# Side-chain swaps in a minibinder against a Slackia oxidoreductase subunit

The target is the beta subunit of a putative indolepyruvate ferredoxin oxidoreductase from Slackia, or possibly one domain of it.

Target sequence: MSDSAKTILLCGVGGQGTILAADLLARAAIASGDDVKLSEIHGMAQRGGAVTTVVRVGRAVGTMVADIGDADFLISFETTEALRNIAYLKQDGIAIVSDETIKPLTALTGRVPMPRGARKTLSGFGALVTPAELLARQAGSVKSVNVVLLGVLSTFLDYDEAVWLDVIRGRVPERFVDMNLKAFSLGRSFARDRAGQMG

Starting binder sequence: SKARLFRFAYEAFRLVDEGKEDMPAQLEAIFQSLRGADRKALLIGIFSGIEHATNPKAMAAAPRIWLKLLAEYERE

Predicted complex (target, then binder):
Amino acid sequence: MSDSAKTILLCGVGGQGTILAADLLARAAIASGDDVKLSEIHGMAQRGGAVTTVVRVGRAVGTMVADIGDADFLISFETTEALRNIAYLKQDGIAIVSDETIKPLTALTGRVPMPRGARKTLSGFGALVTPAELLARQAGSVKSVNVVLLGVLSTFLDYDEAVWLDVIRGRVPERFVDMNLKAFSLGRSFARDRAGQMG
Amino acid sequence: SKARLFRFAYEAFRLVDEGKEDMPAQLEAIFQSLRGADRKALLIGIFSGIEHATNPKAMAAAPRIWLKLLAEYERE
């Protein structure tokens, strides 16, 4: 699939959720026969900046610094981080954003106050705002928000659902497997319902 | 339109990232020519640029112009 290369940005406060999601995505891509490159974007903020994980998947992908309008997808665990990274998204790209309460910025070095109305602003950019906390709670824990969002993303990628489920099964601790499989499936169902309504 | 909002966000991000001496004046001029959602999109581009720009000169000037324009936007 010569023109199927995709650039996916993952962002959010707390880091570990993006690492697991990026790892699962990379594993699904490799299992489906794609090449994968991972990198990070670091801000120049005075005290170290935020980190955004870049995942590139496709037949033959190279390492490249993410630039304005490069991303096919932006996956964000919270509305503020989606806004901080929206300029990386292609105009025809898809932002998949958890509809989460905005977290205080006081612990983030070098950051300025967030503009009000993040959800309304994201809608103007065409973001797919996902009730990921509700779906994750339905699956068993708010800690599975990242897997809900990955379920949404998976409907836009050409990898078999069974591959995703096997990857999740092999990666997460056994006691959390069923919860994460359910979270992933709820994310896929949400995305398909929204596509049917738009389509 | 969505594409129009992205273009303003891209332009603002680029200006912050370049970090030229006249960046605040350029952002001010663009902001004054815009209204409503277009102003918001420009603000989002500055917001993202402060976080991600690779030019250290942007560190002081961009937050100052951000605070000024945000305050003006919120009075609307």

All structures and binding outcomes here are computed predictions, with no measurements behind them.

## 1. His52 to Phe

The starting binder is the first template, the design a mutant is built on and compared with. Its His52, in helix 3, hydrogen-bonds to target Asn85 and the Arg84 backbone and rests against Tyr88. Modeling His52 to Phe gives a mutant that appears to bind far more weakly.

No reliable bound arrangement emerges. Phe keeps a flat ring but lacks the nitrogens of His, so the lost hydrogen bonding is a likely cause.

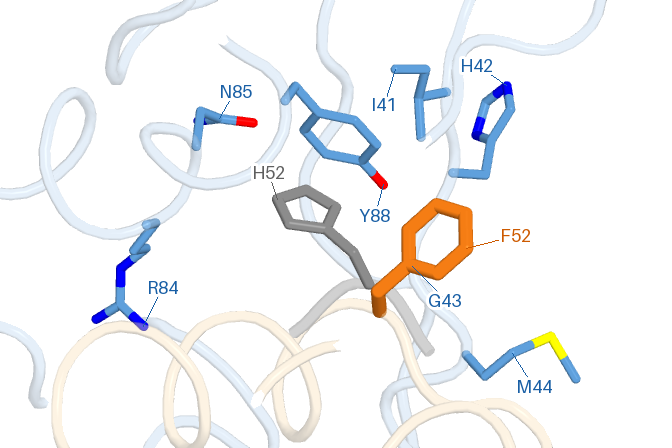
His52 to Phe, overlaid on the template pose near target Arg84, Asn85 and Tyr88, with the old side chain gray, the new one orange and target residues blue. Here and below, any dashes link polar atoms that lie close in one sampled model; some don't hold up in repeat predictions, and the text doesn't count them.

## 2. Trp66 to Tyr

Binder Trp66, in helix 4, lies against Val112, Pro113 and Pro115 of a target loop and hydrogen-bonds to the Pro113 backbone. Should Trp66 to Tyr be adopted, the target is predicted to be held more tightly. This mutant becomes the template.

Tyr66 keeps the hydrogen bond and the contacts with Val112 and Pro113, but leaves Pro115. Binder Phe47 shifts from target Pro115 to Pro113, and binder Lys40 settles against target Thr121. The smaller ring may let its neighbors fit the loop better while still supplying a hydrogen-bond donor.

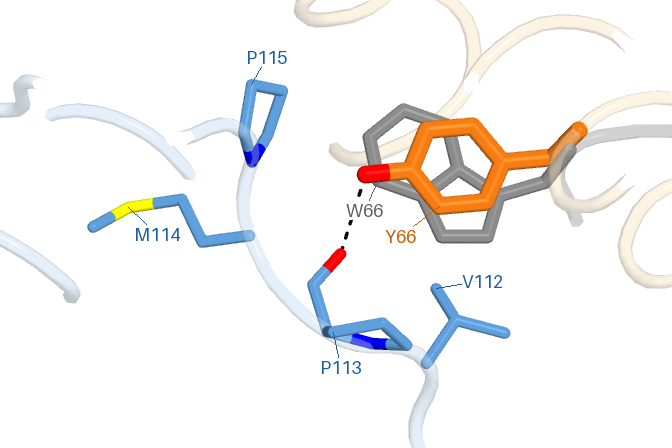
Trp66 to Tyr beside target Val112, Pro113, Met114 and Pro115.

## 3. Glu74 to Ser

Near the end of helix 4, binder Glu74 leans on target Arg116 and forms a salt bridge with it. There is reason to expect that Glu74 to Ser makes binding much weaker.

The mutant cannot be placed on the target with confidence. Ser is short and neutral, so it probably forfeits a charge pair that secures this end of the helix.

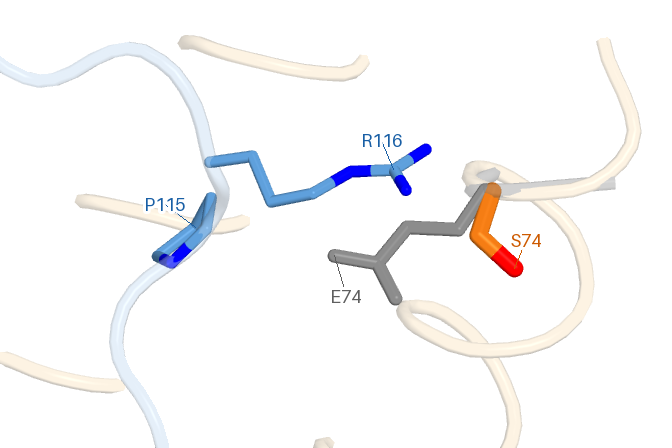
Glu74 to Ser, overlaid on the template pose near target Pro115 and Arg116.

## 4. Lys2 to Arg

Binder Lys2 touches target Phe125 from the start of helix 1. It would seem that Lys2 to Arg leaves predicted affinity about where it was, and the template keeps Lys.

Arg2 still touches Phe125 and adds hydrogen bonds to the target backbone at Gln91, Gly93 and Phe125. Elsewhere, the binder's Ile50 backbone bonds to target Arg111, and binder Tyr66 reaches target Pro115. These additions bring no clear benefit, perhaps because exposed hydrogen bonds largely replace ones made with water.

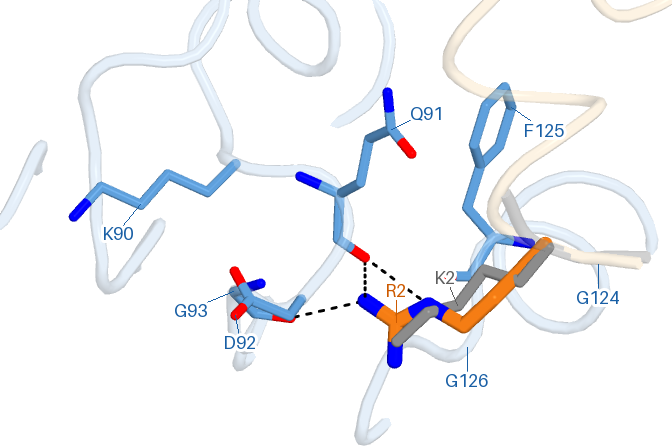
Lys2 to Arg beside target Gln91, Gly93 and Phe125.

## 5. Leu67 to Asn

Binder Leu67, in helix 4, covers target Val112 and Pro113. For Leu67 to Asn, the predicted outcome is a large loss of affinity.

There is no dependable complex to inspect. Asn is close to Leu in size, which suggests that the trouble lies in pressing a polar amide against two nonpolar side chains.

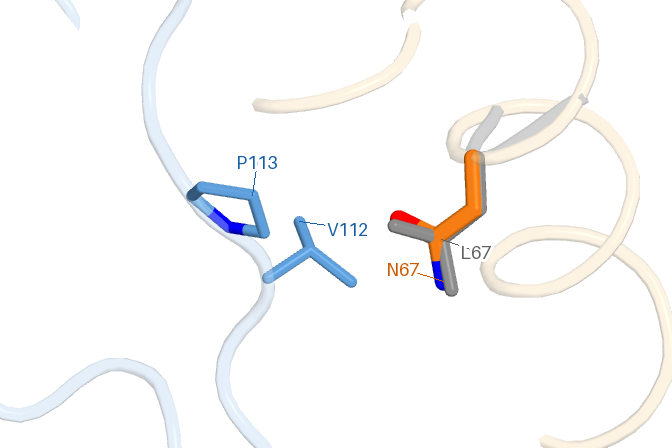
Leu67 to Asn, overlaid on the template pose near target Val112 and Pro113.

## 6. Tyr10 to Phe

Binder Tyr10, in helix 1, sits among target Ile68, Gly69, Ala87 and Gln91 and hydrogen-bonds to the backbone of Leu89 and Gln91. The swap modeled here is Tyr10 to Phe, and it appears to impair binding severely.

The ring still meets Ile68, Gly69 and Ala87, but the hydrogen bonds and the Gln91 contact disappear. Binder Phe6 also parts from target Ile86, and binder Ile50 from target Val112. Since only a hydroxyl is removed, its bonds to the target backbone probably anchor helix 1.

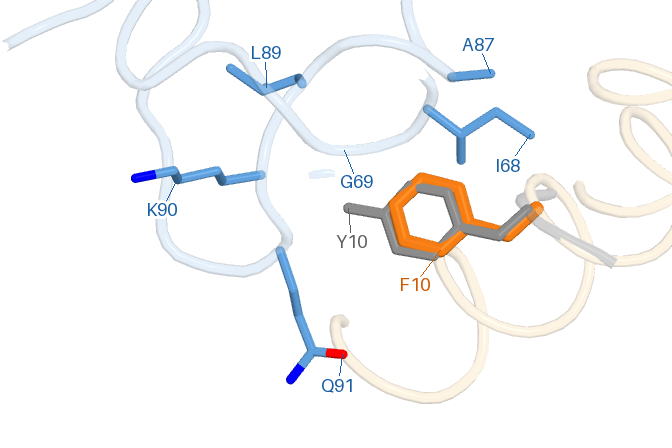
Tyr10 to Phe among target Ile68, Gly69, Ala87, Leu89 and Gln91.

## 7. Ile50 to Glu

From helix 3, binder Ile50 makes a hydrophobic contact with target Val112. Should Ile50 to Glu be adopted, the expected hold on the target is far weaker.

The mutant's position on the target is uncertain. A carboxylate next to Val112 would presumably shed water without getting a compensating interaction from that side chain.

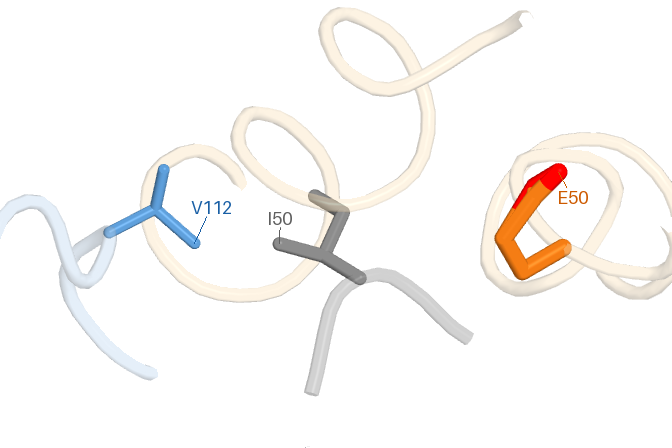
Ile50 to Glu, overlaid on the template pose near target Val112.

## 8. Ser48 to Gly

Binder Ser48, in helix 3, sits against target Arg84 and hydrogen-bonds to its backbone. There is reason to expect that Ser48 to Gly makes binding stronger. Gly48 joins Tyr66 in the template.

Gly48 only grazes Arg84, which also loses its salt bridge with binder Glu51 and its backbone hydrogen bond with binder His52. Binder Phe47, meanwhile, gains a contact with target Thr80. Removing the side chain may let helix 3 seat more comfortably, although Gly usually costs helix stability and the contacts alone do not explain the gain.

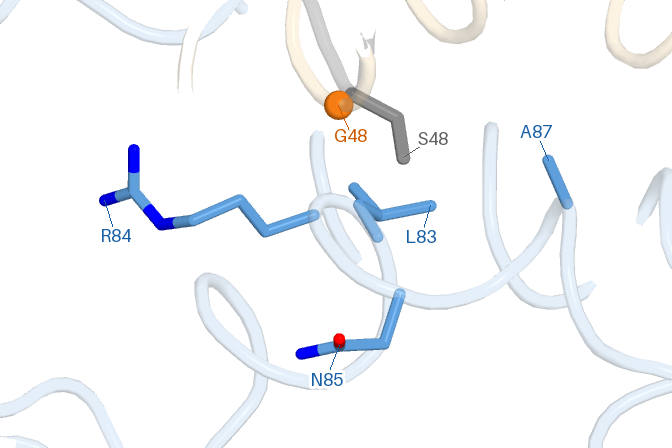
Ser48 to Gly beside target Leu83, Arg84, Asn85 and Ala87.

## 9. Glu51 to Arg

In this template, binder Glu51 of helix 3 lies along target Arg84 and shares a backbone-to-backbone hydrogen bond with target Met44. It would seem that Glu51 to Arg leaves computed affinity far lower.

No convincing binding mode is found. The template already lacks the salt bridge to Arg84, so the likelier explanation is the arrival of a longer, positive side chain beside that arginine.

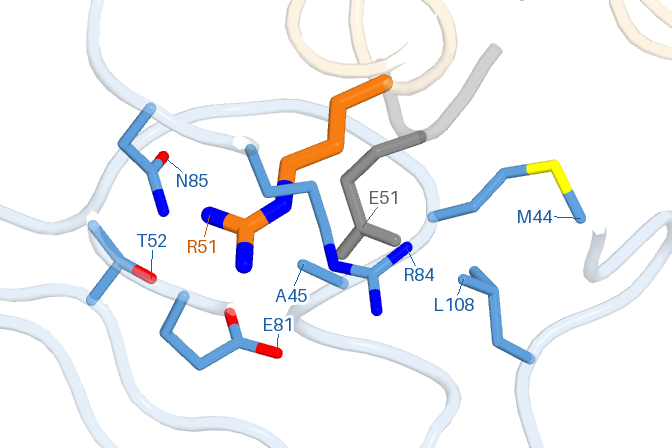
Glu51 to Arg, overlaid on the template pose near target Met44, Glu81 and Arg84.

## 10. Thr54 to Leu and Leu70 to Val

Binder Thr54, in the loop after helix 3, brushes target Gly43, while binder Leu70, in helix 4, rests on target Pro115. For Thr54 to Leu together with Leu70 to Val, the prediction is a steep drop in affinity.

The resulting complex is too uncertain to read. Val is shorter than Leu and less suited to a helix, so it may fall short of Pro115, while Leu54 could disturb the binder's loop. Either swap, or both, could be responsible.

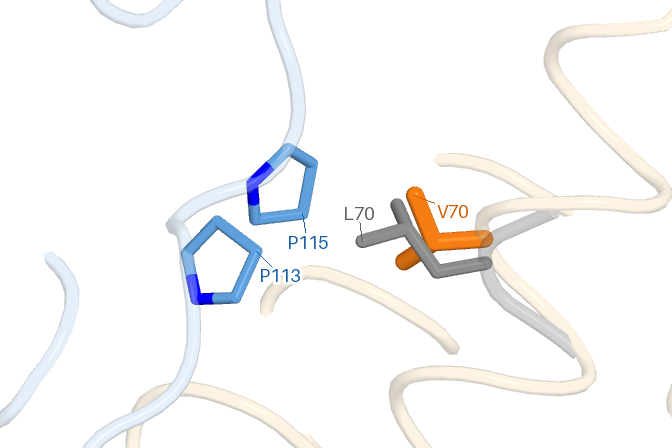
Leu70 to Val, overlaid on the template pose near target Pro113 and Pro115.

## 11. Phe47 to Tyr and Ala53 to Tyr

Binder Phe47, in helix 3, fits between a target helix (Thr80, Leu83, Arg84) and a target loop (Val112, Pro113, Met114). Binder Ala53, a loop residue, has only a glancing contact with target Met44. Modeled together, Phe47 to Tyr and Ala53 to Tyr appear to weaken binding greatly.

The mutant has no trustworthy placement. A hydroxyl may be unwelcome in the close surroundings of position 47, or a large ring may not fit at 53, and this pair cannot separate the two.

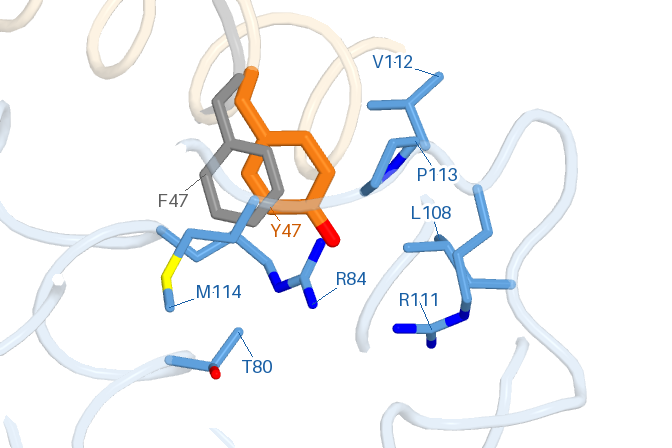
Phe47 to Tyr, overlaid on the template pose among target Thr80, Arg84, Val112, Pro113 and Met114.

## 12. Ala53 to Ile

Here binder Ala53, which just skims target Met44, changes alone. With Ala53 to Ile in place, the target is predicted to be held much more weakly.

No reliable contacts are available to explain this. The binder's loop may need a small residue to keep its shape or clear the target. That would also fit mutant 11, though it does not show that Tyr47 is harmless.

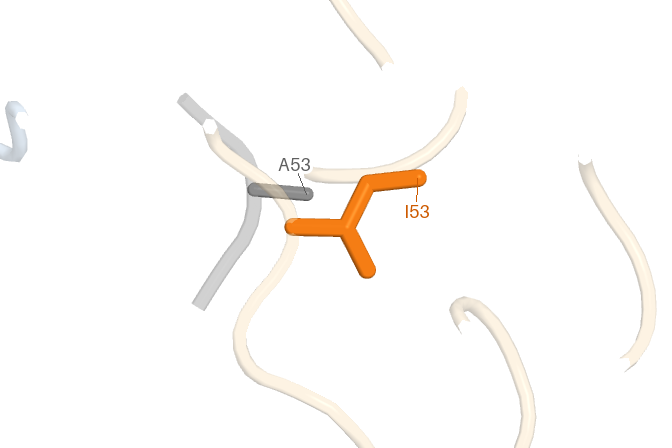
Ala53 to Ile, with no target residue near enough to be drawn.

## 13. Phe6 to Val

Binder Phe6, in helix 1, fills a patch formed by target Ile86, Leu89, Gln91 and Phe125. The expectation is that Phe6 to Val makes binding far weaker.

Modeling yields no well-defined complex. Val is hydrophobic too, but probably too short to span the surface that the ring covers.

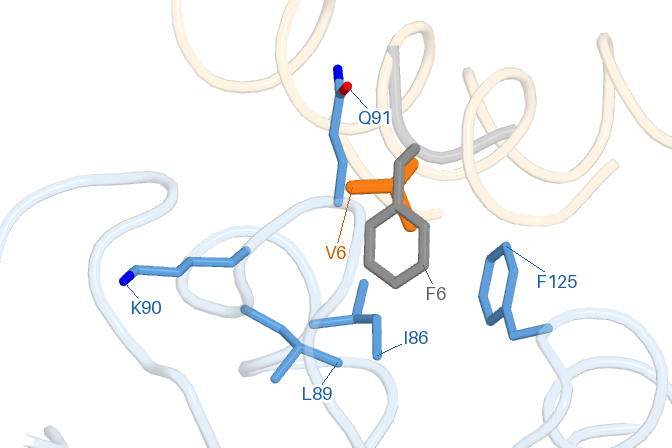
Phe6 to Val with target Ile86, Leu89, Gln91 and Phe125.

## 14. Ala9 to Val and Glu51 to Arg

Binder Ala9, in helix 1, touches target Phe125, and binder Glu51 meets target Arg84 and the Met44 backbone. Combining Ala9 to Val with Glu51 to Arg seems to leave predicted affinity much lower.

Val9 keeps Phe125 and adds target Ala87. Arg51 touches target Ala45, hydrogen-bonds to Thr52 and forms a salt bridge with Glu81, but lies against the like-charged Arg84. Binder Leu70 gains target Pro113, while helix 1 loses contacts from Leu5, Tyr10 and Arg14 to target Gly124, Gly69 and Ile68, respectively. Arg51 alone fares badly in mutant 9, so repulsion may outweigh its new bonds. The effect of Val9 remains unknown.

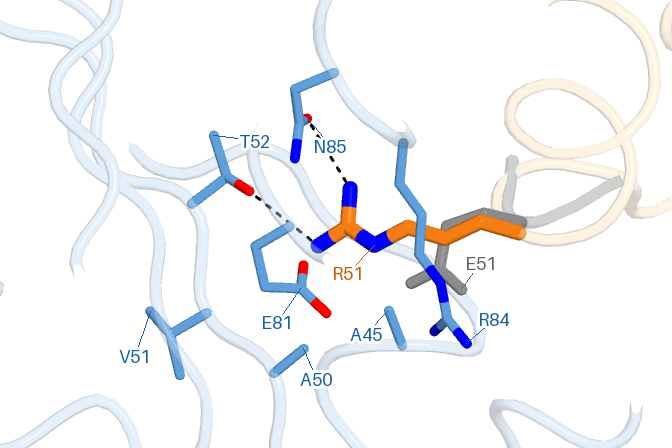
Glu51 to Arg among target Ala45, Thr52, Glu81 and Arg84.

## 15. Leu5 to Asp and Arg14 to Lys

In helix 1, binder Leu5 lies over target Gly124 and Phe125, and binder Arg14 meets target Ile68. For Leu5 to Asp with Arg14 to Lys, the predicted outcome is a large loss of affinity.

Lys14 retains Ile68, whereas Asp5 gives up both partners and makes only faint contact with target Gln91. Binder Phe47 loses target Pro113, although binder Glu51 regains its salt bridge with target Arg84 and the binder's Ala53 backbone bonds to target Arg47. Losing hydrophobic cover at position 5 is the more plausible cause, but neither swap is tested alone.

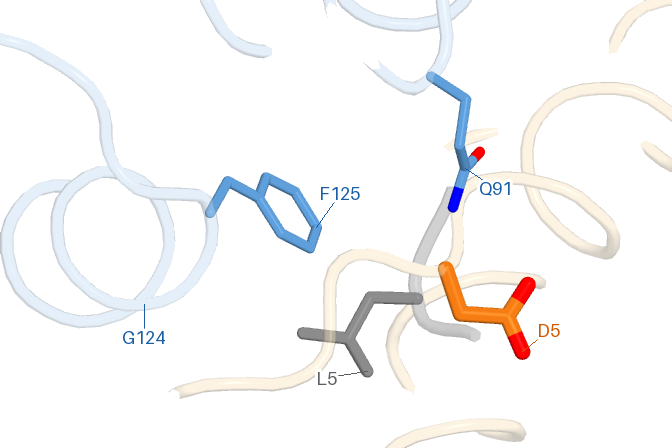
Leu5 to Asp near target Gln91, Gly124 and Phe125.

## 16. Asp17 to Arg and Thr54 to Pro

Binder Asp17, in helix 1, has no consistent contact with the target, and binder Thr54 only brushes target Gly43. Modeled together, Asp17 to Arg and Thr54 to Pro appear to enhance binding. Both enter the template.

Arg17 forms a salt bridge with target Asp67 and rests against Ile68, while Pro54 has no lasting target contact. Binder Glu51 and His52 lose their packing against target Arg84 and Tyr88, respectively. Turning a negative charge positive near Asp67 plausibly helps, and Pro may stiffen the binder's loop, but their contributions cannot be separated.

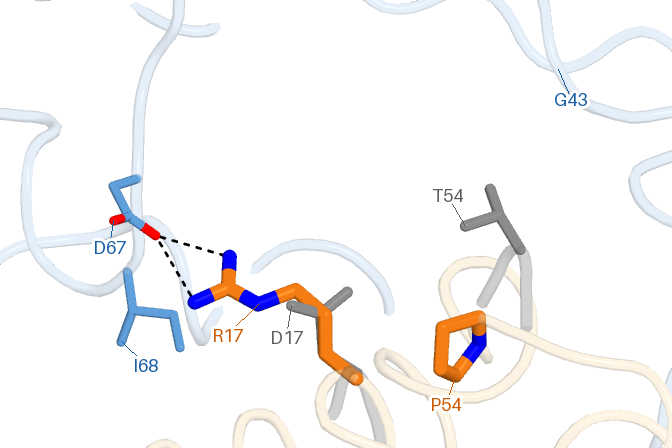
Asp17 to Arg and Thr54 to Pro with target Gly43, Asp67 and Ile68.

## The preferred design and what the target wants

Mutant 16 ranks highest and is predicted to bind far better than the starting binder. It carries Asp17 to Arg, Ser48 to Gly, Thr54 to Pro and Trp66 to Tyr, and its interface is modeled with confidence.

Final binder sequence: SKARLFRFAYEAFRLVREGKEDMPAQLEAIFQSLRGADRKALLIGIFGGIEHAPNPKAMAAAPRIYLKLLAEYERE

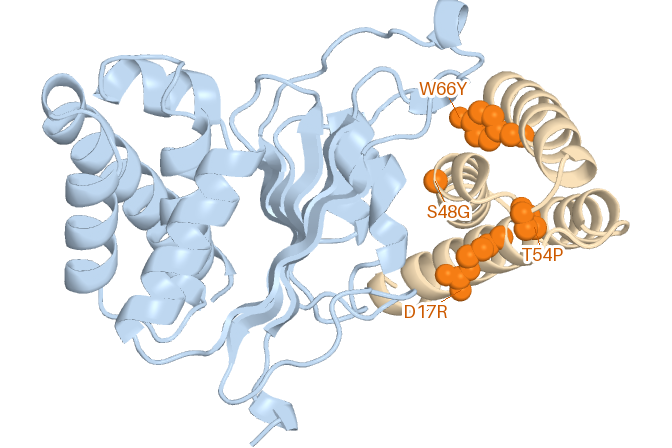
The whole final complex, with the target pale blue, the binder pale orange and the side chains that differ from the start as orange spheres.

On binder helix 1, the predictions favor a large hydrophobic ring at position 6, against target Ile86, Leu89 and Phe125, and Tyr at 10, whose hydroxyl reaches the target backbone. Binder Leu5, Ala9 and Phe13 extend this nonpolar face. Arg at 17, opposite target Asp67, is favored in company with Pro at 54, while Lys and Arg serve about equally at 2.

On helices 3 and 4, they favor nonpolar cover for the target loop from Val112 to Pro115, supplied by binder Phe47, Ile50, Tyr66, Leu67 and Leu70. Tyr is preferred to Trp at 66, Gly to Ser at 48, and Glu to Ser at 74, near target Arg116. Position 52 appears to need a side chain that can hydrogen-bond, as His does with target Tyr88 in the final design.

The predictions argue against polar or charged replacements at binder positions 50 and 67, a positive charge at 51 beside target Arg84, added bulk at 53, a small side chain at 6, and Phe at 10 or 52. Asp5, Val9, Lys14, Tyr47, Leu54 and Val70 appear in the binder only as halves of poorly ranked pairs, so their individual effects remain open.